Substitutions in a nanobody against a DUF4440 protein

The target was a DUF4440 domain-containing protein from Hyphomicrobiales: MTSTLLDIARQEIVELHEFFVRWFVDDGSPAPDFSRFEKAMAADMTMIPPEGVILDRAAVVEHVRSARGKVAGDFSITIEDVWSAYEDQNSILACYVEVQWRNGQWSRRRSSVLLSKNSSAPLGIEWRHLHETWLQAPNASQAV

The starting nanobody, numbered sequentially rather than by an antibody scheme, was: EVQLVESGGGLVQAGGSLRLSCVASGITLDGNLLAWYRQPPGNERDWVATIVLTITKEADSVKGRFTVSRDNAKNTLYLQMNSLEPEDTATYYCWDYLNGIWGQGTLVTVSS

Backbone model:
């Protein structure tokens, strides 16, 4: 009965990654509205990328803002295995796998995100904390 | 095509300094989350420092000795390494989070 918060979280995770693809790649189509991403980020959100450093909201938002059109068109993202590790009336700790195809190679991240209800956010939930770890990092080897 | 190329490594005596550079081509680094990692001989690649916008953070092991910076006009990421110790011996790599790209690496050897 109450999988509604998980359904909304799944939709938000998928939609935000669709935004990222459209934002990072400039294929000649009009850019999506940056506010879709910006309004989804909680005022006190933090993010830990696979490098293990903690980024605040300003760093995350400006990184994404500056990234418009910076990725080649051979780029896609698929979201897999969305499930709830914990939830209460207002928040969900959702876990998922982000699969990227980029320039002929795959990478996979496992992510945990705390999403909280906020009626001002595009889907009524906002990103409070995101933690990413590699399942399969991009190929770090180069020609010897 | 997008590339990151590190330079500035070499042999240096303990207590010495080096400045590493990572020059990007095919992309602009402005606004990107960029990092330095290092791989000591026979070991895993360890995080050293990160810069995004004006925000920087260095690993505890190099805090106060290493400084990460970026020159957007030159499309170059820097690592200023002071007070080098033999434990700093490693191949140093730059990393661009957005593009998922490593550089080729530059070797730093610190002799006692």
């Amino acid at each position: 009965m109450t999988s509604t918060l998980l359904d909304i979280a799944r939709q938000e995770i998928v939609e935000l990654h669709e935004f990222f693809v459209r934002w990072f790649v400039d294929d000649g189509s009009p850019a999506p509205d940056f506010s879709r991403f910006e309004k989804a980020m909680a005022a006190d959100m933090t993010m830990i990328p696979p490098e293990g450093v903690i980024l605040d909201r300003a760093a995350v938002v400006e990184h994404v803002r500056s990234a418009r059109g910076k990725v080649a068109g051979d780029f896609s993202i698929t979201i897999e295995d969305v499930w709830s590790a914990y939830e209460d009336q207002n928040s969900i700790l959702a876990c998922y796998v982000e699969v990227q195809w980029r320039n002929g190679q795959w990478s996979r991240r496992r992510s945990s995100v705390l999403l909280s209800k906020n009626s001002s956010a595009p889907l009524g939930i906002e990103w409070r904390h995101l933690h990413e770890t590699w399942l399969q990092a991009p190929n770090a080897s180069q020609a010897v | 095509e997008v590339q990151l190329v590190e330079s500035g490594g070499g042999l240096v005596q303990a207590g010495g300094s080096l400045r590493l550079s990572c020059v990007a081509s095919g992309i602009t680094l402005d606004g990107n989350l960029l990092a330095w990692y290092r791989q000591p001989p026979g070991n895993e690649r360890d995080w050293v420092a990160t810069i995004v916008l004006t925000i920087t953070k260095e690993a505890d092991s190099v805090k106060g000795r290493f400084t990460v910076s970026r020159d957007n006009a030159k499309n170059t990421l820097y690592l200023q390494m002071n007070s080098l110790e033999p434990e700093d011996t490693a191949t140093y790599y730059c990393w661009d989070y957005l593009n998922g790209i490593w550089g080729q690496g530059t070797l730093v050897t610190v002799s006692s």

All structures and binding outcomes here were computed, with no experimental measurements behind them.

In the first trial, the predicted effect of Thr28Asp on binding was neutral. This CDR1 position hydrogen-bonded to target Lys70 through its backbone with either residue, which probably explained why the side chain mattered so little. The starting design remained the template, the best design so far and the basis for the next substitution.

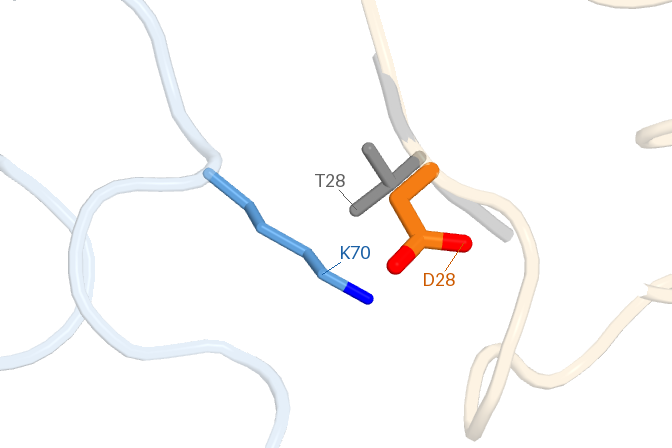
Thr28Asp beside target Lys70, with the old side chain in gray, the new one in orange and the target in blue. Each close-up shows one of several predicted models, with close polar atoms joined by dashes; the description keeps to bonds found in a majority of the models.

Asn32Trp/Ile55Arg was evaluated next, and the prediction was strongly unfavorable. In the template, Asn32 of CDR1 hydrogen-bonded to target Lys70, and Ile55 of CDR2 lay against target Ala59. The variant could not be placed reliably on the target. Either the bulky indole or a charge at a nonpolar contact might have been responsible.

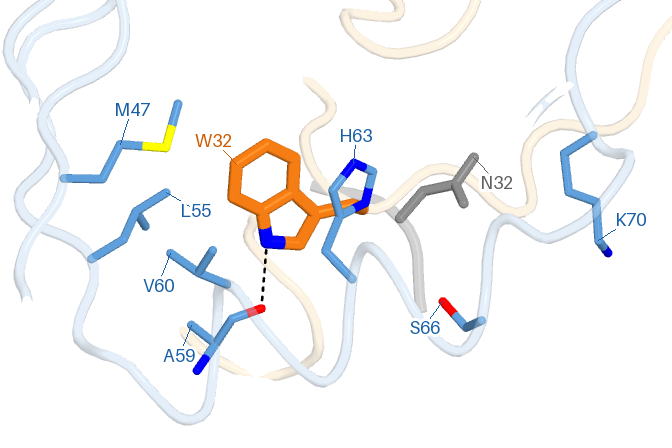
Asn32Trp, with target residues including His63, Ser66 and Lys70.

The sequence containing Trp95Asn was predicted to bind far more loosely. The CDR3 tryptophan had rested against target Glu51, Trp134 and Pro138 and hydrogen-bonded to Glu51. No convincing complex emerged with asparagine, which was presumably too small and polar to replace that broad ring surface.

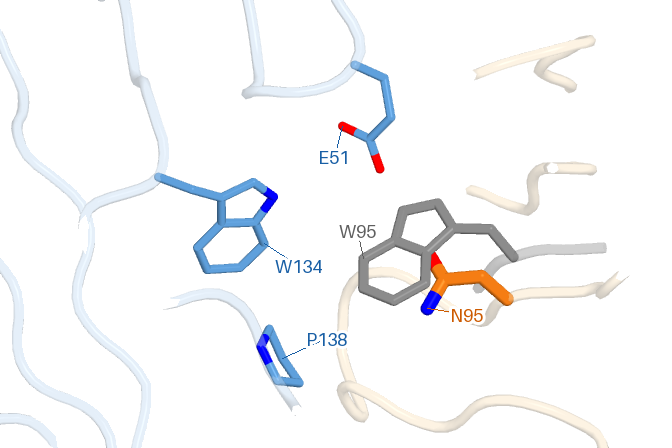
Trp95Asn, with target Glu51, Trp134 and Pro138.

Compared with the template, the binder carrying Val52Gly showed essentially no change in predicted affinity. Valine in CDR2 had contacted target Ala59, whereas glycine only grazed target Glu62, and the nanobody sat differently. The new arrangement may have offset the lost contact, and the substitution was not kept.

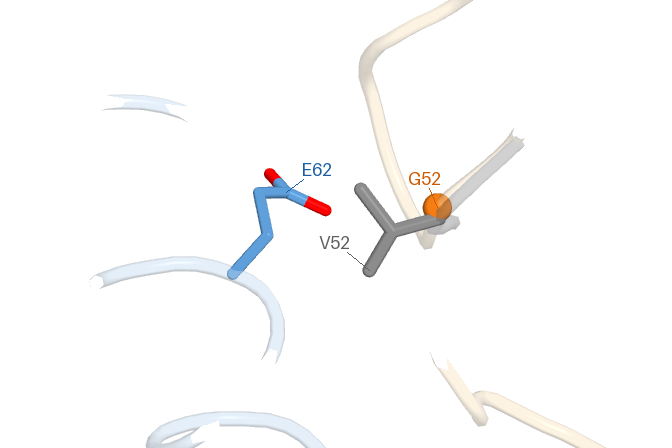
Val52Gly near target Glu62, with the old binder superimposed on the new pose.

Leu98Ala/Gly100Ala left the modelled hold on the target much looser. In CDR3, Leu98 had nestled among target Phe24, Ala67, Lys70 and Val71, its backbone hydrogen-bonded to Arg102, while Gly100 only brushed target Arg102 and Pro138. The variant had no dependable binding mode. Emptying a largely hydrophobic pocket was a plausible cause, although neither substitution was tested alone.

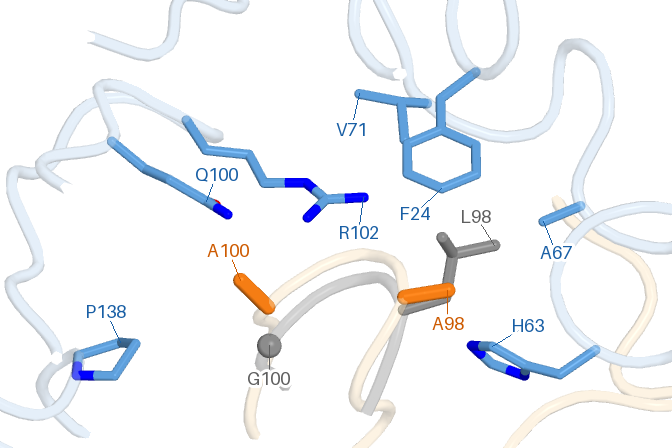
Leu98Ala/Gly100Ala, with target residues including Phe24, Val71, Arg102 and Pro138.

What Leu98Phe did to predicted binding was reduce it sharply. Phenylalanine preserved the hydrophobic character, yet no well-defined complex resulted. The pocket lined by target Phe24, Ala67 and Val71 seemed to select for shape as well, accepting a branched leucine more readily than a larger, flat ring.

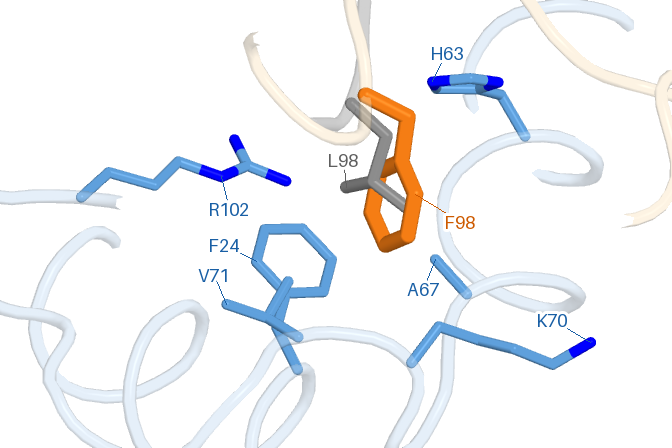
Leu98Phe, with target residues including Phe24, Ala67, Lys70 and Val71.

The computed effect of Asn99Lys was severely detrimental. Asn99 in CDR3 had made a backbone hydrogen bond to target Arg102, and the lysine variant's position was uncertain. A backbone contact alone did not explain this sensitivity, but a positive charge so near target Arg102 and Lys70 might have been repelled.

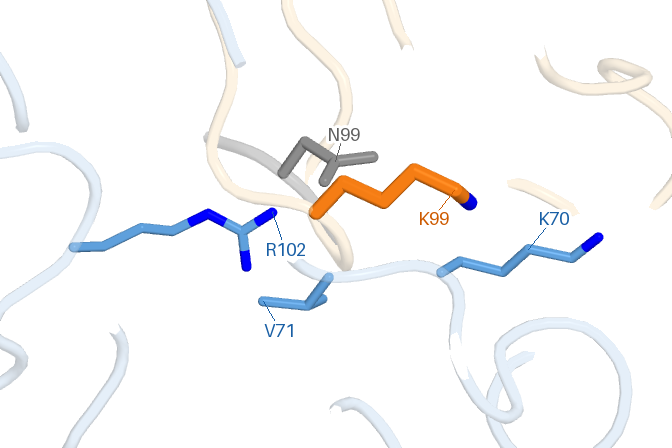
Asn99Lys, with target Lys70, Val71 and Arg102.

Gly31Tyr was assessed for its effect on binding, and the prediction was unfavorable. The CDR1 glycine had made backbone hydrogen bonds to target His63 and Ser66. Tyrosine kept the first and leaned against target Ser66 and Lys70, but binder Thr28, Asp30 and Asn32 all lost their hydrogen bonds to that lysine. Accommodating the ring apparently cost the loop more than the new packing returned.

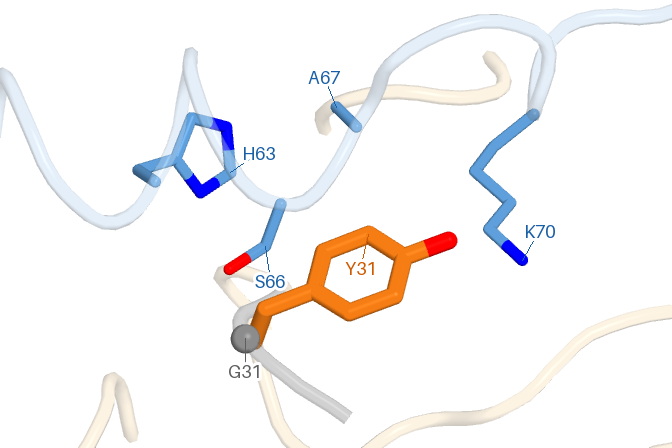
Gly31Tyr, with target His63, Ser66, Ala67 and Lys70.

The sequence containing Leu53Tyr was predicted to bind more tightly and became the template. Both side chains at this CDR2 position lay against target Glu62, while over in CDR1, Asp30 gained a salt bridge to target Lys70. A ring with a polar tip may have suited the glutamate's surroundings better, though the benefit could also have been indirect.

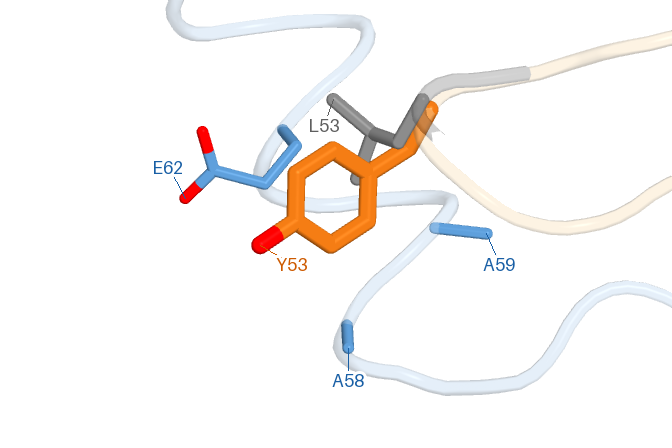
Leu53Tyr, with target Ala58, Ala59 and Glu62.

Against that template, the binder carrying Gly100Glu showed a gain in predicted affinity. Where glycine had scarcely reached target Pro138, glutamate packed against Pro138 and Arg102, formed salt bridges with Arg102 and Arg109, and hydrogen-bonded to Ser107. Elsewhere, binder Leu33 gained packing with target His63, and binder Trp95 lost its hydrogen bond to target Glu51. Pairing a carboxylate with this basic patch probably drove the gain, and the substitution was carried forward.

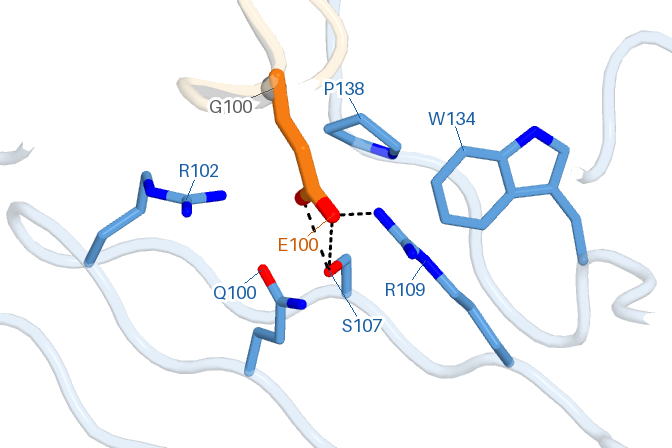
Gly100Glu, with target residues including Arg102, Ser107, Arg109 and Pro138.

Val52Trp left the binder's predicted grip far weaker. The valine by then sat against target Ala59 and His63, and with tryptophan no trustworthy pose was found. Since glycine had been tolerated in the starting design, the position seemed better able to lose a side chain than to fit a large one against the target helix.

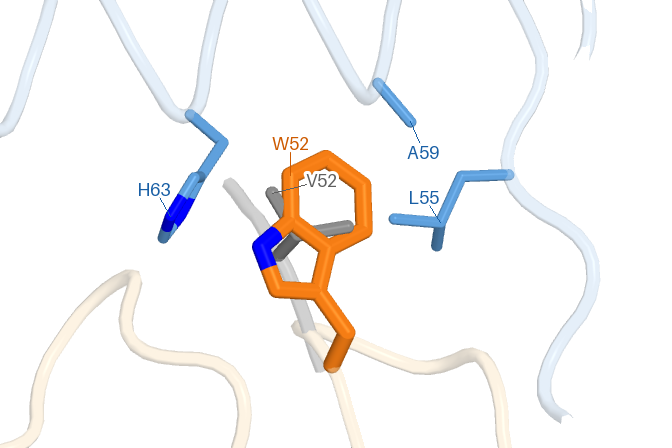
Val52Trp, with target Leu55, Ala59 and His63.

The Asn32Leu variant improved computed binding and became the template. It exchanged a hydrogen bond to target Lys70 for packing against Ser66, Ala67 and Lys70. Binder Tyr97 and Glu100 picked up contacts with target Val53 and Trp134, respectively, although binder Tyr53 left target Glu62 and Glu100 lost its salt bridge to target Arg102. A medium-sized aliphatic side chain plausibly suited the alanine methyl and the hydrocarbon stem of the lysine.

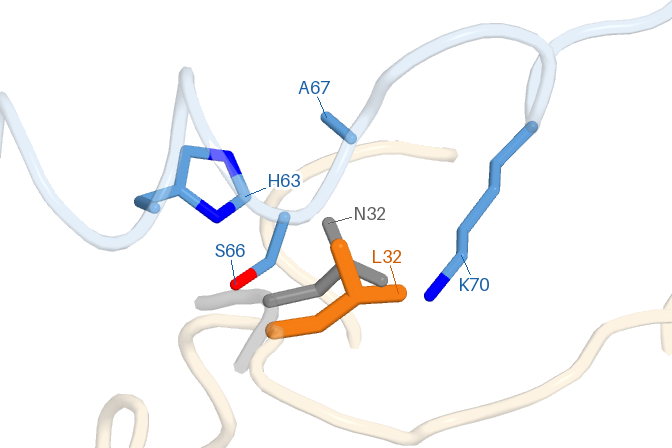
Asn32Leu, with target His63, Ser66, Ala67 and Lys70.

The effect of Asp30Leu on predicted binding was strongly detrimental. Asp30 in CDR1 had hydrogen-bonded to target Lys70 through its backbone, and the variant had no reliable placement. Leucine could in principle make the same bond, so the aspartate may also have contributed by attracting the lysine or shaping the loop.

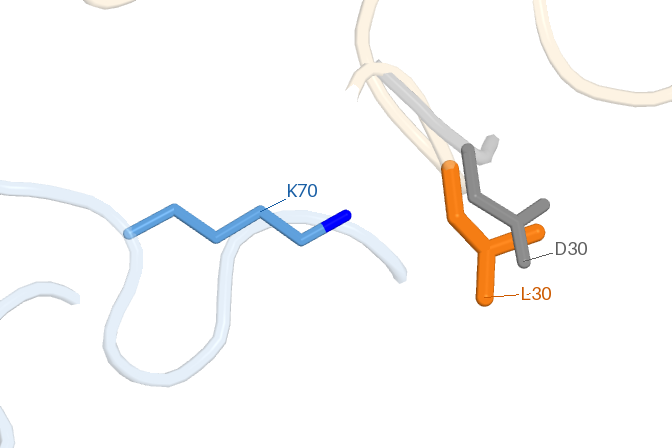
Asp30Leu beside target Lys70, with the variant superimposed on the earlier design's pose.

When Gly31Ser was evaluated, the prediction was very unfavorable. Binder Gly31 had made a backbone hydrogen bond to target Ser66, and serine yielded no credible complex. With both a small and a large replacement faring worse, the loop probably needed a conformation or a close approach that glycine best allowed.

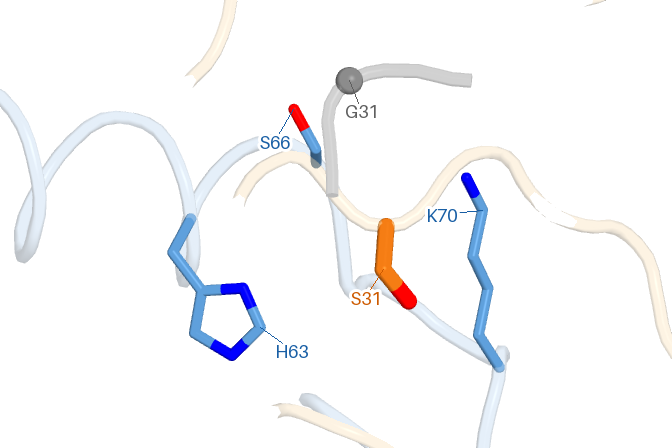
Gly31Ser near target His63, Ser66 and Lys70, with the variant superimposed on the earlier design's pose.

The sequence containing Thr54Lys/Lys57Ala was modelled as binding more tightly, and both CDR2 substitutions were kept. Position 54 made no persistent target contact with either residue. Binder Lys57 had only skimmed target Ile54, whereas Ala57 settled against target Val53. Binder Trp47, Thr50 and Tyr53 gained packing with target Glu51, Val53 and Glu62, respectively. In exchange, binder Gly31 lost its hydrogen bond to target Ser66, and binder Val52 and Trp95 lost packing with target Glu62 and Glu51, respectively. The small alanine may have let this face approach more closely, but the two contributions could not be separated.

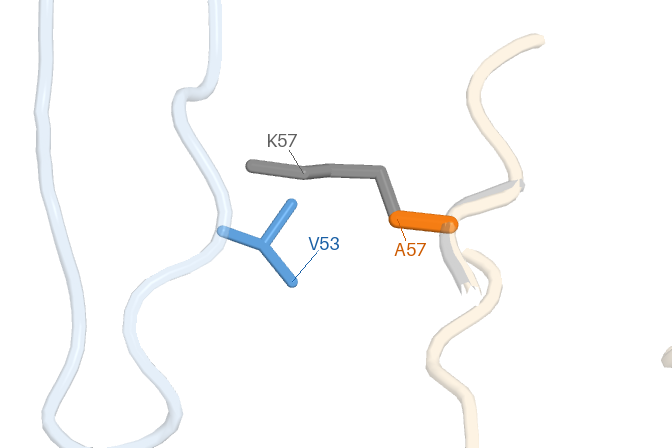
Lys57Ala beside target Val53, with the old binder superimposed on the new pose.

Relative to the template, the binder carrying Leu32Val/Leu98Phe showed a large loss of predicted affinity. The two leucines had shared target Ala67 and Lys70, with binder Leu98 also reaching target Phe24 and Val71, and the variant found no clear binding mode. Leu98Phe had been damaging alone and might have sufficed here, so the effect of the shorter valine remained unknown.

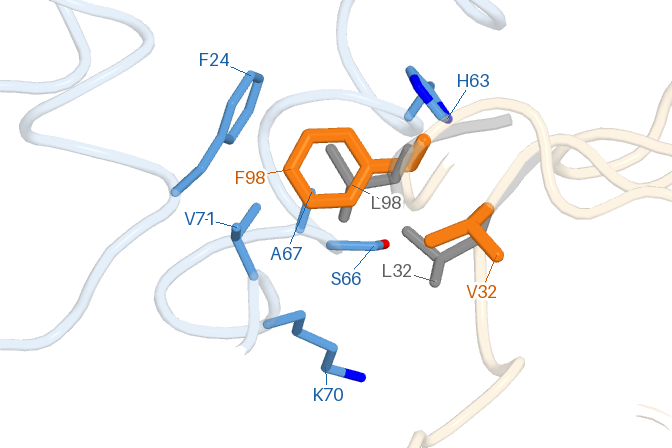
Leu32Val/Leu98Phe, with target residues including Phe24, Ser66, Ala67, Lys70 and Val71.

The best design overall carried Asn32Leu/Leu53Tyr/Thr54Lys/Lys57Ala/Gly100Glu and was predicted to bind far better than the start: EVQLVESGGGLVQAGGSLRLSCVASGITLDGLLLAWYRQPPGNERDWVATIVYKITAEADSVKGRFTVSRDNAKNTLYLQMNSLEPEDTATYYCWDYLNEIWGQGTLVTVSS

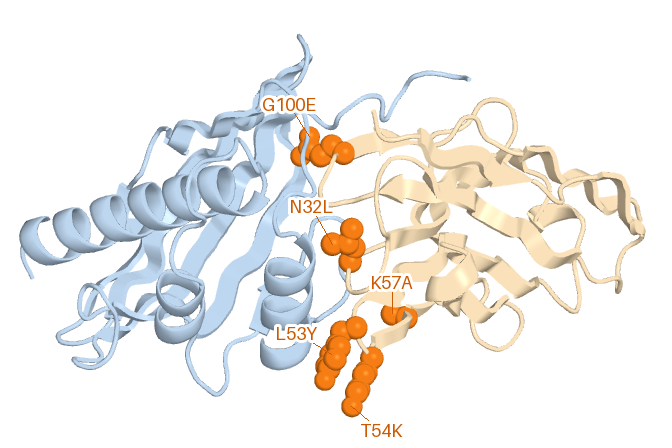
The final complex, with the target in pale blue, the binder in pale orange and the side chains that differ from the start as orange spheres.

Taken together, the predictions favored a CDR3 with tryptophan at 95 against target Trp134 and Pro138, leucine at 98 in the pocket around target Phe24, and glutamate at 100 facing target Arg102 and Arg109. Binder Tyr97, never varied, added hydrogen bonds to target Arg109 and Glu132. In CDR1 they favored aspartate at 30, glycine at 31 and leucine at 32, with the loop's backbone holding target Lys70. In CDR2 they favored tyrosine at 53 along the target helix at Ala58, Ala59 and Glu62, a small residue at 52, and alanine at 57 against target Val53, the last tested only alongside lysine at 54. They argued against a small polar residue at binder position 95, an aromatic ring at 98, a positive charge at 99, a hydrophobic replacement at 30, an added side chain at 31 and bulk at 52.